Interviewer: The target is a DUF3806 domain-containing protein from Eubacteriales, possibly a single domain of it: MDRLERIFKEASLRAVIFSKKNLGINLDFTEESLGIVDEILEVFHRANEAEEVDDDRLLDLSMTFGGYLGEVISKNIGGDWEENDGKMIFLKVNEKKVLPLNIIYKRINIGERASVERWYNKFKEKL

The starting antibody Fv, numbered sequentially along each chain, is: VH: QVQLVQSGAEVKKPGASVKVSCKAFGYTLTDSDIHWVRQAPGQGLEWVGWIDMEDGETNYAQKFQGRVTMTRDTSISTAYMELSRLRSDDTAVYYCARRPMYFYFLNIWGQGTMVTVSS VL: DIQMTQSPSSVSASVGDRVTIACRASESGDDFVNWYQQRPGKAPQLLIYANDLLGSGVPSRFSGSGSGTDFTLTINSLQPEDFATYYCQQFHGNHLTFGGGTKLEIK

The two are predicted to dock like this:
Amino acid sequence: MDRLERIFKEASLRAVIFSKKNLGINLDFTEESLGIVDEILEVFHRANEAEEVDDDRLLDLSMTFGGYLGEVISKNIGGDWEENDGKMIFLKVNEKKVLPLNIIYKRINIGERASVERWYNKFKEKL
Amino acid sequence: QVQLVQSGAEVKKPGASVKVSCKAFGYTLTDSDIHWVRQAPGQGLEWVGWIDMEDGETNYAQKFQGRVTMTRDTSISTAYMELSRLRSDDTAVYYCARRPMYFYFLNIWGQGTMVTVSS
Amino acid sequence: DIQMTQSPSSVSASVGDRVTIACRASESGDDFVNWYQQRPGKAPQLLIYANDLLGSGVPSRFSGSGSGTDFTLTINSLQPEDFATYYCQQFHGNHLTFGGGTKLEIK
């Protein structure tokens, strides 16, 4: 297992553990689970609006659930984690570069308008 | 809250060196690159380079290669930039800025350090 | 090295106006454009990242768009606090480049 694959699989598992331990929810890496992820992220969106989420926690949540989103994409569509010139890390799906961490970051910052499930369905349609 | 606090203003003569510090408060820097960006009076932003706070890897803009050295001390969460063989056109405000691991933006900036190089 | 060209270099506008600032990269790339706002005497602040994603706490009157080599920052309904200098920025592997800046002044 290469370095990037291990890093983001471990991040995805943190999302699974968090959901089970704190919410009693079993995230199962299905496409349908992204609706559940949206519900979880709405809680963090509201906390962020209330200034209860600092910058480092926002980045950590983005890493955790971005790893999960990346794993959902990889398992259900395909794709590989890649790094350009040693710095920008993305999930390459066919010819497209996806930044799952940024997708989660946006969802927490701006809320429902940046639905992860809706993004995923649009992304899948355009493949 | 994460904050970057830089060392104070410096006045130097041509040919001297300057070392600017950038200390992090509110978190450990090891999950970050620290970028250095300068701004001459009335001018735009110019990237100098970066240092990986965990392993100390550095990358410098070609313009500064051979004159700049970036180091860090993880025990006190501090990054350093040293610029040698100073010239009058090195007069600028020098900023440090954080690039968090796995993200591609500079989200936290220090207050800036004025370096004045004059005869 | 990749060059980032901003236009206009300055713009004069009134409160309530809509302003658009352009940024062009010399090469098409995989990198996204970030935008920073710098008020006089202050450090730059992240405004928009990855072309169109608002930074934390940034008002919705700011928006970004673009792809390939052409990117824009738009400010709808200009406010007094928006008079500042704006910089685009891109990563190119291990390096990064700033645009020359656009100074937004009150008319």

Designer: All structures and binding changes here are computational predictions, and none is confirmed by measurement.

Interviewer: What happens with VH D33Y/VL G55R?

Designer: Neither original residue has a steady contact with the target. The mutant is predicted to strengthen binding and becomes the running best. VH Tyr33 rests against target Lys87, VL Arg55 forms a salt bridge with target Asp55, and VL Ser56 gains a hydrogen bond to target Asn48. Both substitutions plausibly help by engaging idle positions, but their contributions cannot be separated.

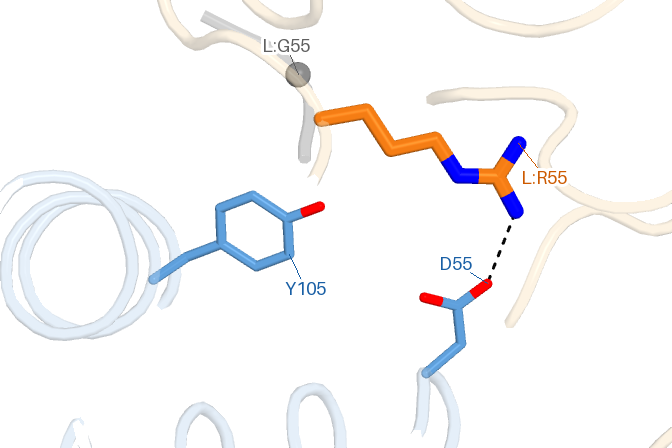
VL G55R is shown with the old side chain in gray, the new one in orange, and target Asp55 and Tyr105 in blue. Only one of the repeated predictions is pictured each time, with dashes for its possible hydrogen bonds; the text goes by what most predictions agree on, which may be fewer bonds.

Interviewer: What about VH Y102F?

Designer: VH Tyr102, in CDR-H3, sits against target Phe8, Met63 and Ile89. The mutant scores about level with the running best, so tyrosine stays. Phenylalanine keeps those contacts and adds target Ile7, suggesting that this hydrophobic patch uses the ring and gains little from the hydroxyl.

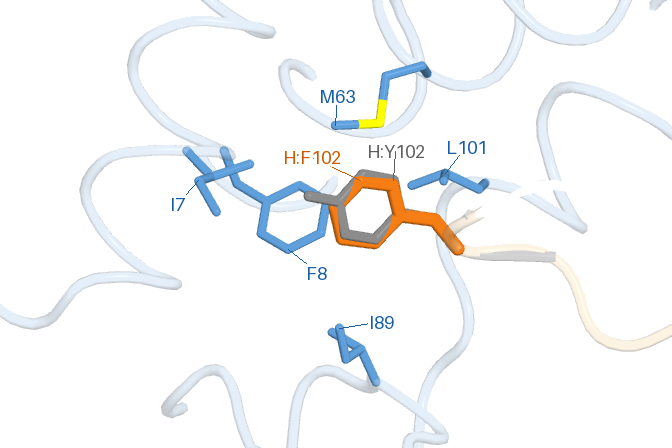
VH Y102F is shown with target Ile7, Phe8, Met63, Ile89 and Leu101.

Interviewer: How does VH N107R/VL R55Y fare?

Designer: VH Asn107 grazes target Leu59, while VL Arg55 pairs with target Asp55. The mutant scores far below the running best and is dropped. VH Arg107 takes over the salt bridge and hydrogen-bonds to target Tyr105, which VL Tyr55 only brushes. VL Ser56 loses its bond to target Asn48. Apparently, supplying the same charge from another loop does not make up for the disturbance, though either substitution could be responsible.

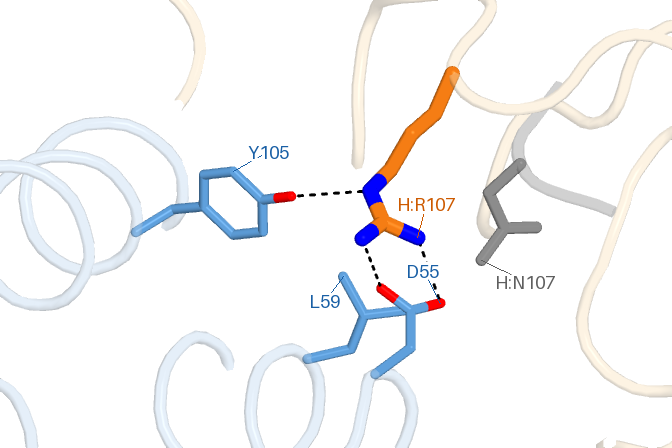
VH N107R is shown with target Asp55, Leu59 and Tyr105.

Interviewer: And VL G93K/N94S, in CDR-L3?

Designer: VL Gly93 lightly touches target Asp85 and Gly86. VL Asn94 hydrogen-bonds to the backbone of that aspartate and lies against that glycine. The pair is predicted to improve binding and is carried forward. VL Lys93 remains peripheral, but VL Ser94 makes a backbone-to-backbone hydrogen bond with target Gly86, and VL Asp30 gains a bond to target Asn84. The smaller serine may let the loops fit more closely, although its effect is not isolated.

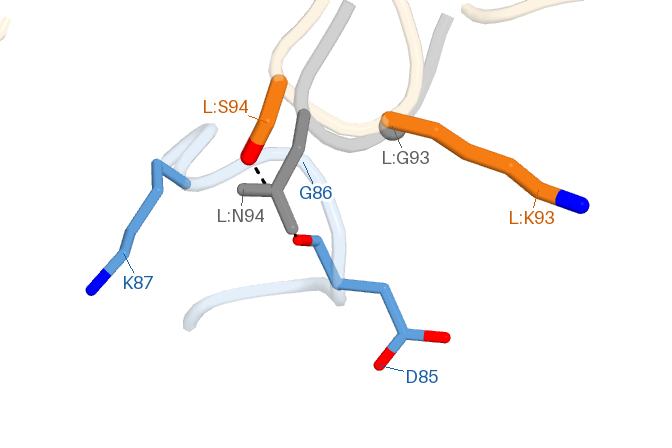
VL G93K/N94S is shown with target Asp85, Gly86 and Lys87.

Interviewer: What does VH Y102F/VL S94Y do?

Designer: VH Tyr102 occupies the hydrophobic patch, and VL Ser94 holds the backbone bond to target Gly86. This mutant is predicted to weaken binding and is set aside. VH Phe102 again adds target Ile7. VL Tyr94 lies along target Asp85, Gly86 and Lys87, bonding to the aspartate's backbone instead. Elsewhere, VL Asp52 loses its salt bridge with target Lys106. Since VH Y102F alone is about neutral, the bulky tyrosine is the likelier cause.

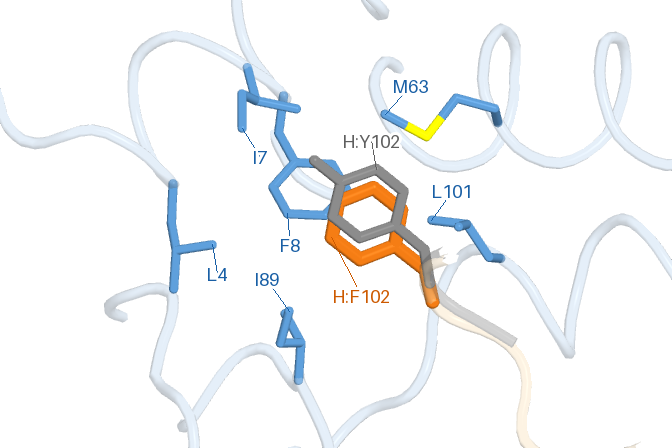
VH Y102F is shown with target Leu4, Ile7, Phe8, Met63, Ile89 and Leu101.

Interviewer: Where does VH R98N/VL K93N land?

Designer: VH Arg98, in CDR-H3, forms a salt bridge with target Asp56, whereas VL Lys93 just skims target Asp85 and Gly86. The mutant is predicted to impair binding severely, so both stay. VH Asn98 has no stable contact, VL Asn93 skims the same loop, and several contacts elsewhere disappear. The lost arginine is the probable cause, since a short, neutral amide cannot replace its reach or charge.

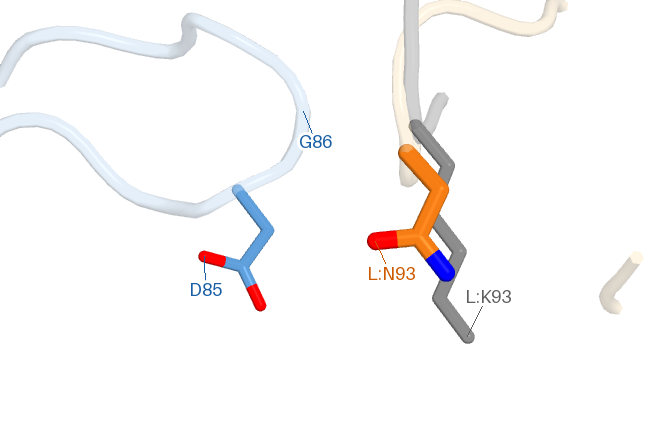
VL K93N is shown with target Asp85 and Gly86.

Interviewer: What comes of VH F103S/VL S94N?

Designer: VH Phe103 nestles among target Leu59, Ser62 and Leu101, and VL Ser94 bonds to target Gly86. The mutant scores far below the running best and is discarded. Its placement on the target is too uncertain to describe new contacts. Trading a large hydrophobic ring for serine probably removes an anchor, though the return to asparagine may also cost something.

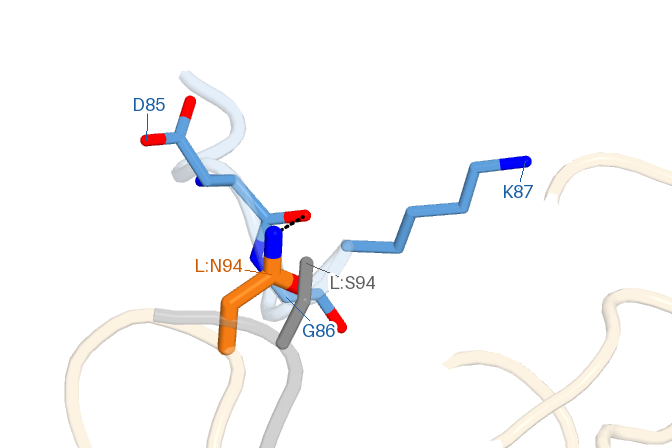
VL S94N is shown with target Asp85, Gly86 and Lys87.

Interviewer: How about VL F32L?

Designer: VL Phe32, in CDR-L1, contacts target Met88 and Leu99. The substitution is predicted to strengthen binding and joins the running best. Leucine keeps only the methionine contact here. A smaller hydrophobic side chain may fit more comfortably, but the contacts do not explain the gain.

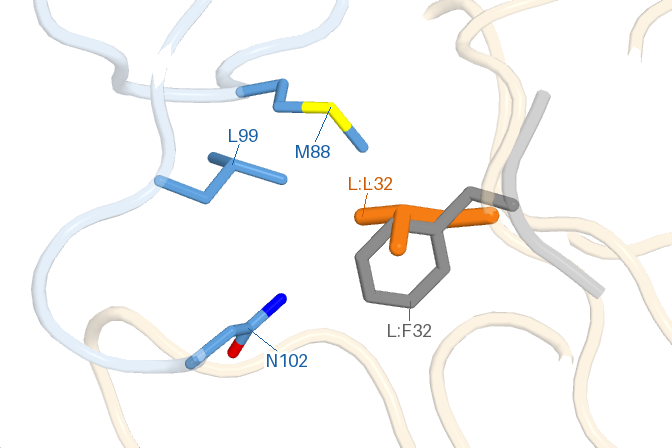
VL F32L is shown with target Met88, Leu99 and Asn102.

Interviewer: What is predicted for VH Y102I/VL K93S?

Designer: VH Tyr102 covers target Phe8, Met63 and Ile89, and VL Lys93 grazes target Asp85 and Gly86. The pair is predicted to weaken binding greatly and is not kept. VH Ile102 retains the patch and adds target Leu101, while VL Ser93 brushes only the glycine. Some contacts appear elsewhere, but VH Phe103 loses target Ser62. A branched side chain may fill the patch less well than a flat ring, or the lysine's charge may matter. The contacts leave this unresolved.

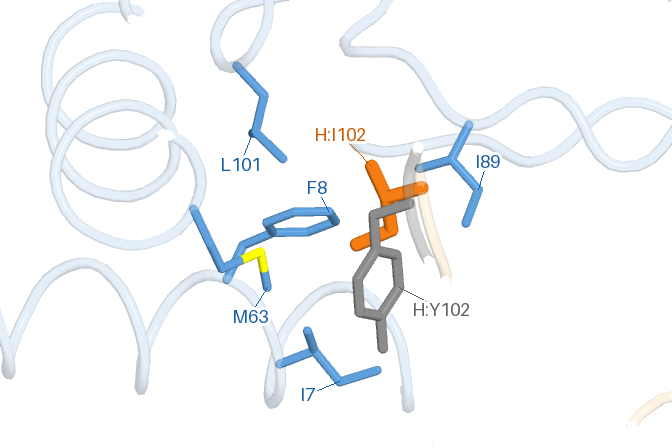
VH Y102I is shown with target Ile7, Phe8, Met63, Ile89 and Leu101.

Interviewer: And VL L32V/S56E?

Designer: VL Leu32 touches target Met88, and VL Ser56, in CDR-L2, hydrogen-bonds to target Asn48 and Asn109. This scores far below the running best, which stands. VL Val32 still reaches the methionine, but VL Glu56 hardly engages either asparagine, and VL Tyr49 loses target Asn102. Glutamate may be too long for serine's polar niche, though valine could share the blame.

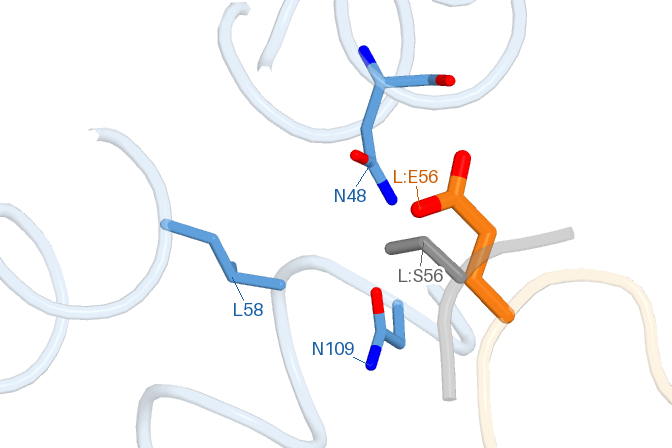
VL S56E is shown with target Asn48, Leu58 and Asn109.

Interviewer: What does VL F91Y do?

Designer: VL Phe91, in CDR-L3, makes glancing contact with target Gly86 and Met88. Predicted binding is essentially unchanged, and phenylalanine stays. Tyrosine adds a hydrogen bond to the backbone of target Gly86, which perhaps only repays the cost of taking those polar groups out of water.

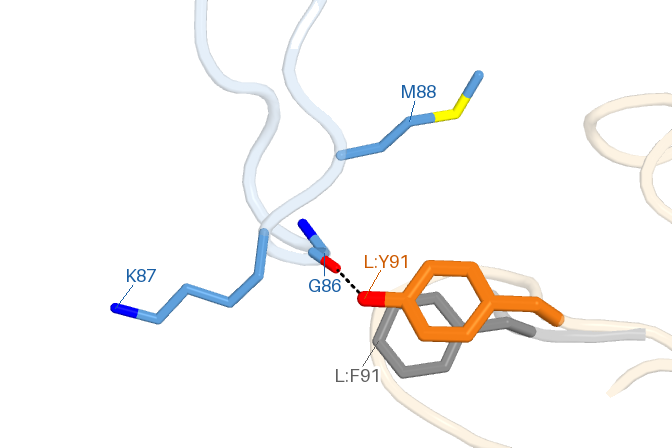
VL F91Y is shown with target Gly86, Lys87 and Met88.

Interviewer: How does VH R99A/VL L32P compare?

Designer: VH Arg99 has no lasting target contact, and VL Leu32 leans on target Met88. The mutant is predicted to impair binding heavily and is dropped. VH Ala99 is likewise unengaged and VL Pro32 keeps the methionine, but VL Asp30 loses it, and VL Ser94 loses its bond to target Gly86. Proline may distort CDR-L1, or the arginine may support the shape of CDR-H3.

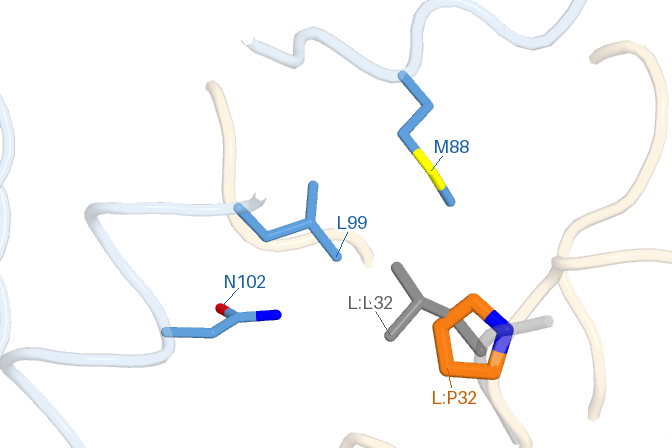
VL L32P is shown with target Met88, Leu99 and Asn102.

Interviewer: What about VL G29N?

Designer: VL Gly29, in CDR-L1, makes no steady contact with the target. The mutant scores below the running best, so glycine remains. Asparagine adds no contact, while VL Asp30 comes away from target Met88 and the bond between VL Ser94 and target Gly86 disappears. Glycine probably permits a backbone shape that positions nearby residues.

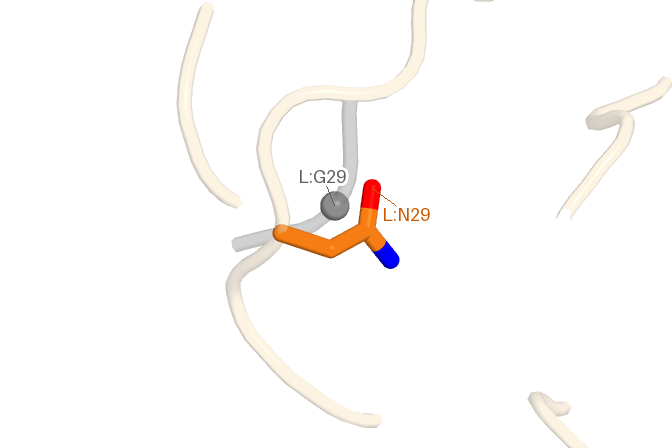
VL G29N is shown, with no target residue close enough to draw.

Interviewer: And VH D31N?

Designer: VH Asp31, in CDR-H1, has no consistent target partner. The mutant scores about the same as the running best and is not adopted. Asparagine finds no partner either, so this charge seems to matter little.

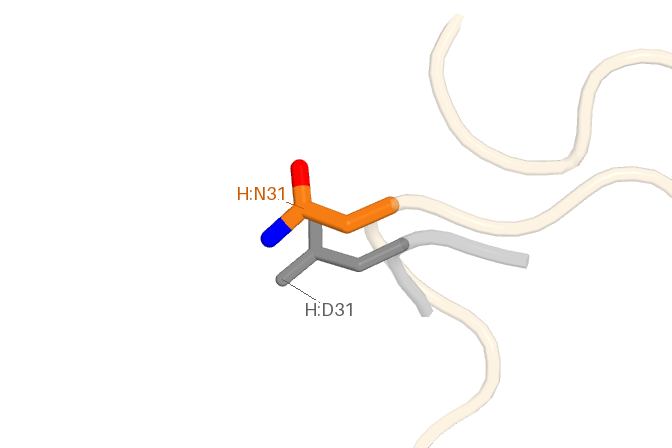
VH D31N is shown, with no target residue near enough to appear.

Interviewer: What happens with VH F105G/VL D31N?

Designer: VH Phe105, in CDR-H3, rests on target Leu59, while VL Asp31, in CDR-L1, has no stable contact. The pair is predicted to improve binding and becomes the running best. Neither new residue holds the target directly. However, VH Phe103 gains target Tyr105, and both VH Asn107 and VL Tyr49 hydrogen-bond to target Asp55, with VL Tyr49 leaving target Asn102. Removing the ring may let its neighbours settle better, though removing the negative charge could also help.

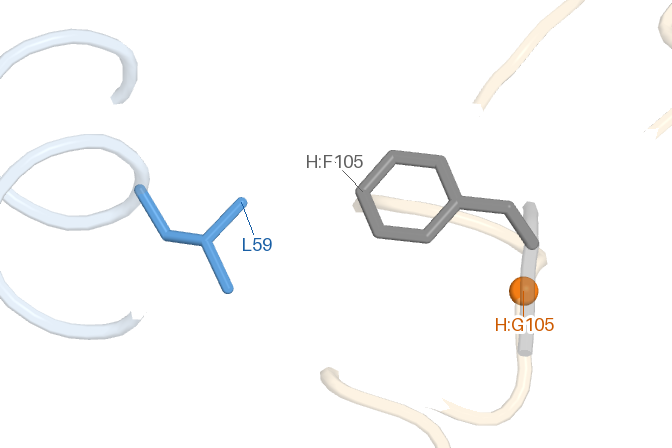
VH F105G is shown with target Leu59.

Interviewer: How does VH L106M fare?

Designer: VH Leu106, in CDR-H3, has no steady target contact. The substitution is predicted to weaken binding sharply, so leucine stays. Methionine makes no contact either, yet VH Tyr102 loses target Leu101, and VL Tyr49 shifts from target Asp55 and Leu59 back to target Asn102. The leucine likely supports the binding surface from behind.

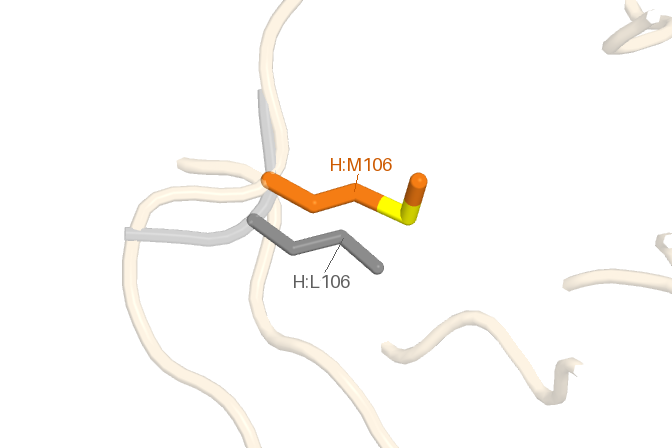
VH L106M is shown, with no target residue close enough to draw.

Interviewer: Which design is best overall?

Designer: It carries VH D33Y/F105G and VL D31N/F32L/G55R/G93K/N94S, scores far above the start, and has a confidently predicted interface: VH: QVQLVQSGAEVKKPGASVKVSCKAFGYTLTDSYIHWVRQAPGQGLEWVGWIDMEDGETNYAQKFQGRVTMTRDTSISTAYMELSRLRSDDTAVYYCARRPMYFYGLNIWGQGTMVTVSS VL: DIQMTQSPSSVSASVGDRVTIACRASESGDNLVNWYQQRPGKAPQLLIYANDLLRSGVPSRFSGSGSGTDFTLTINSLQPEDFATYYCQQFHKSHLTFGGGTKLEIK

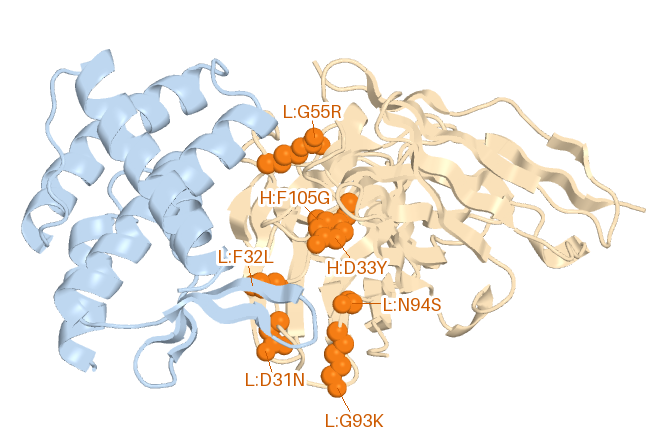
The whole final complex is shown with the target in pale blue, the binder in pale orange, and side chains that differ from the start as orange spheres.

Interviewer: What does this target want from a binder?

Designer: The predictions favor an aromatic centre in CDR-H3. That means tyrosine or phenylalanine at VH 102 against target Phe8, Met63 and Ile89, and VH Phe103 against target Leu59, Ser62, Leu101 and Tyr105. VH Tyr104, never varied, meets target Met88 and the backbone of target Ile89. At VL 32, also beside that methionine, leucine is preferred to phenylalanine.

Around this centre, they favor arginines at VH 98 and VL 55, pairing with target Asp56 and Asp55 respectively, and small serines at VL 56 and VL 94, which in the best design bond to the backbones of target Val53 and Gly86. Many of these preferences rest on paired substitutions, as does the benefit of glycine at VH 105.

They argue against removing those rings or arginines, enlarging the serines, or putting proline at VL 32. They also favor keeping VL Gly29 and VH Leu106, which appear to shape the interface without directly holding the target.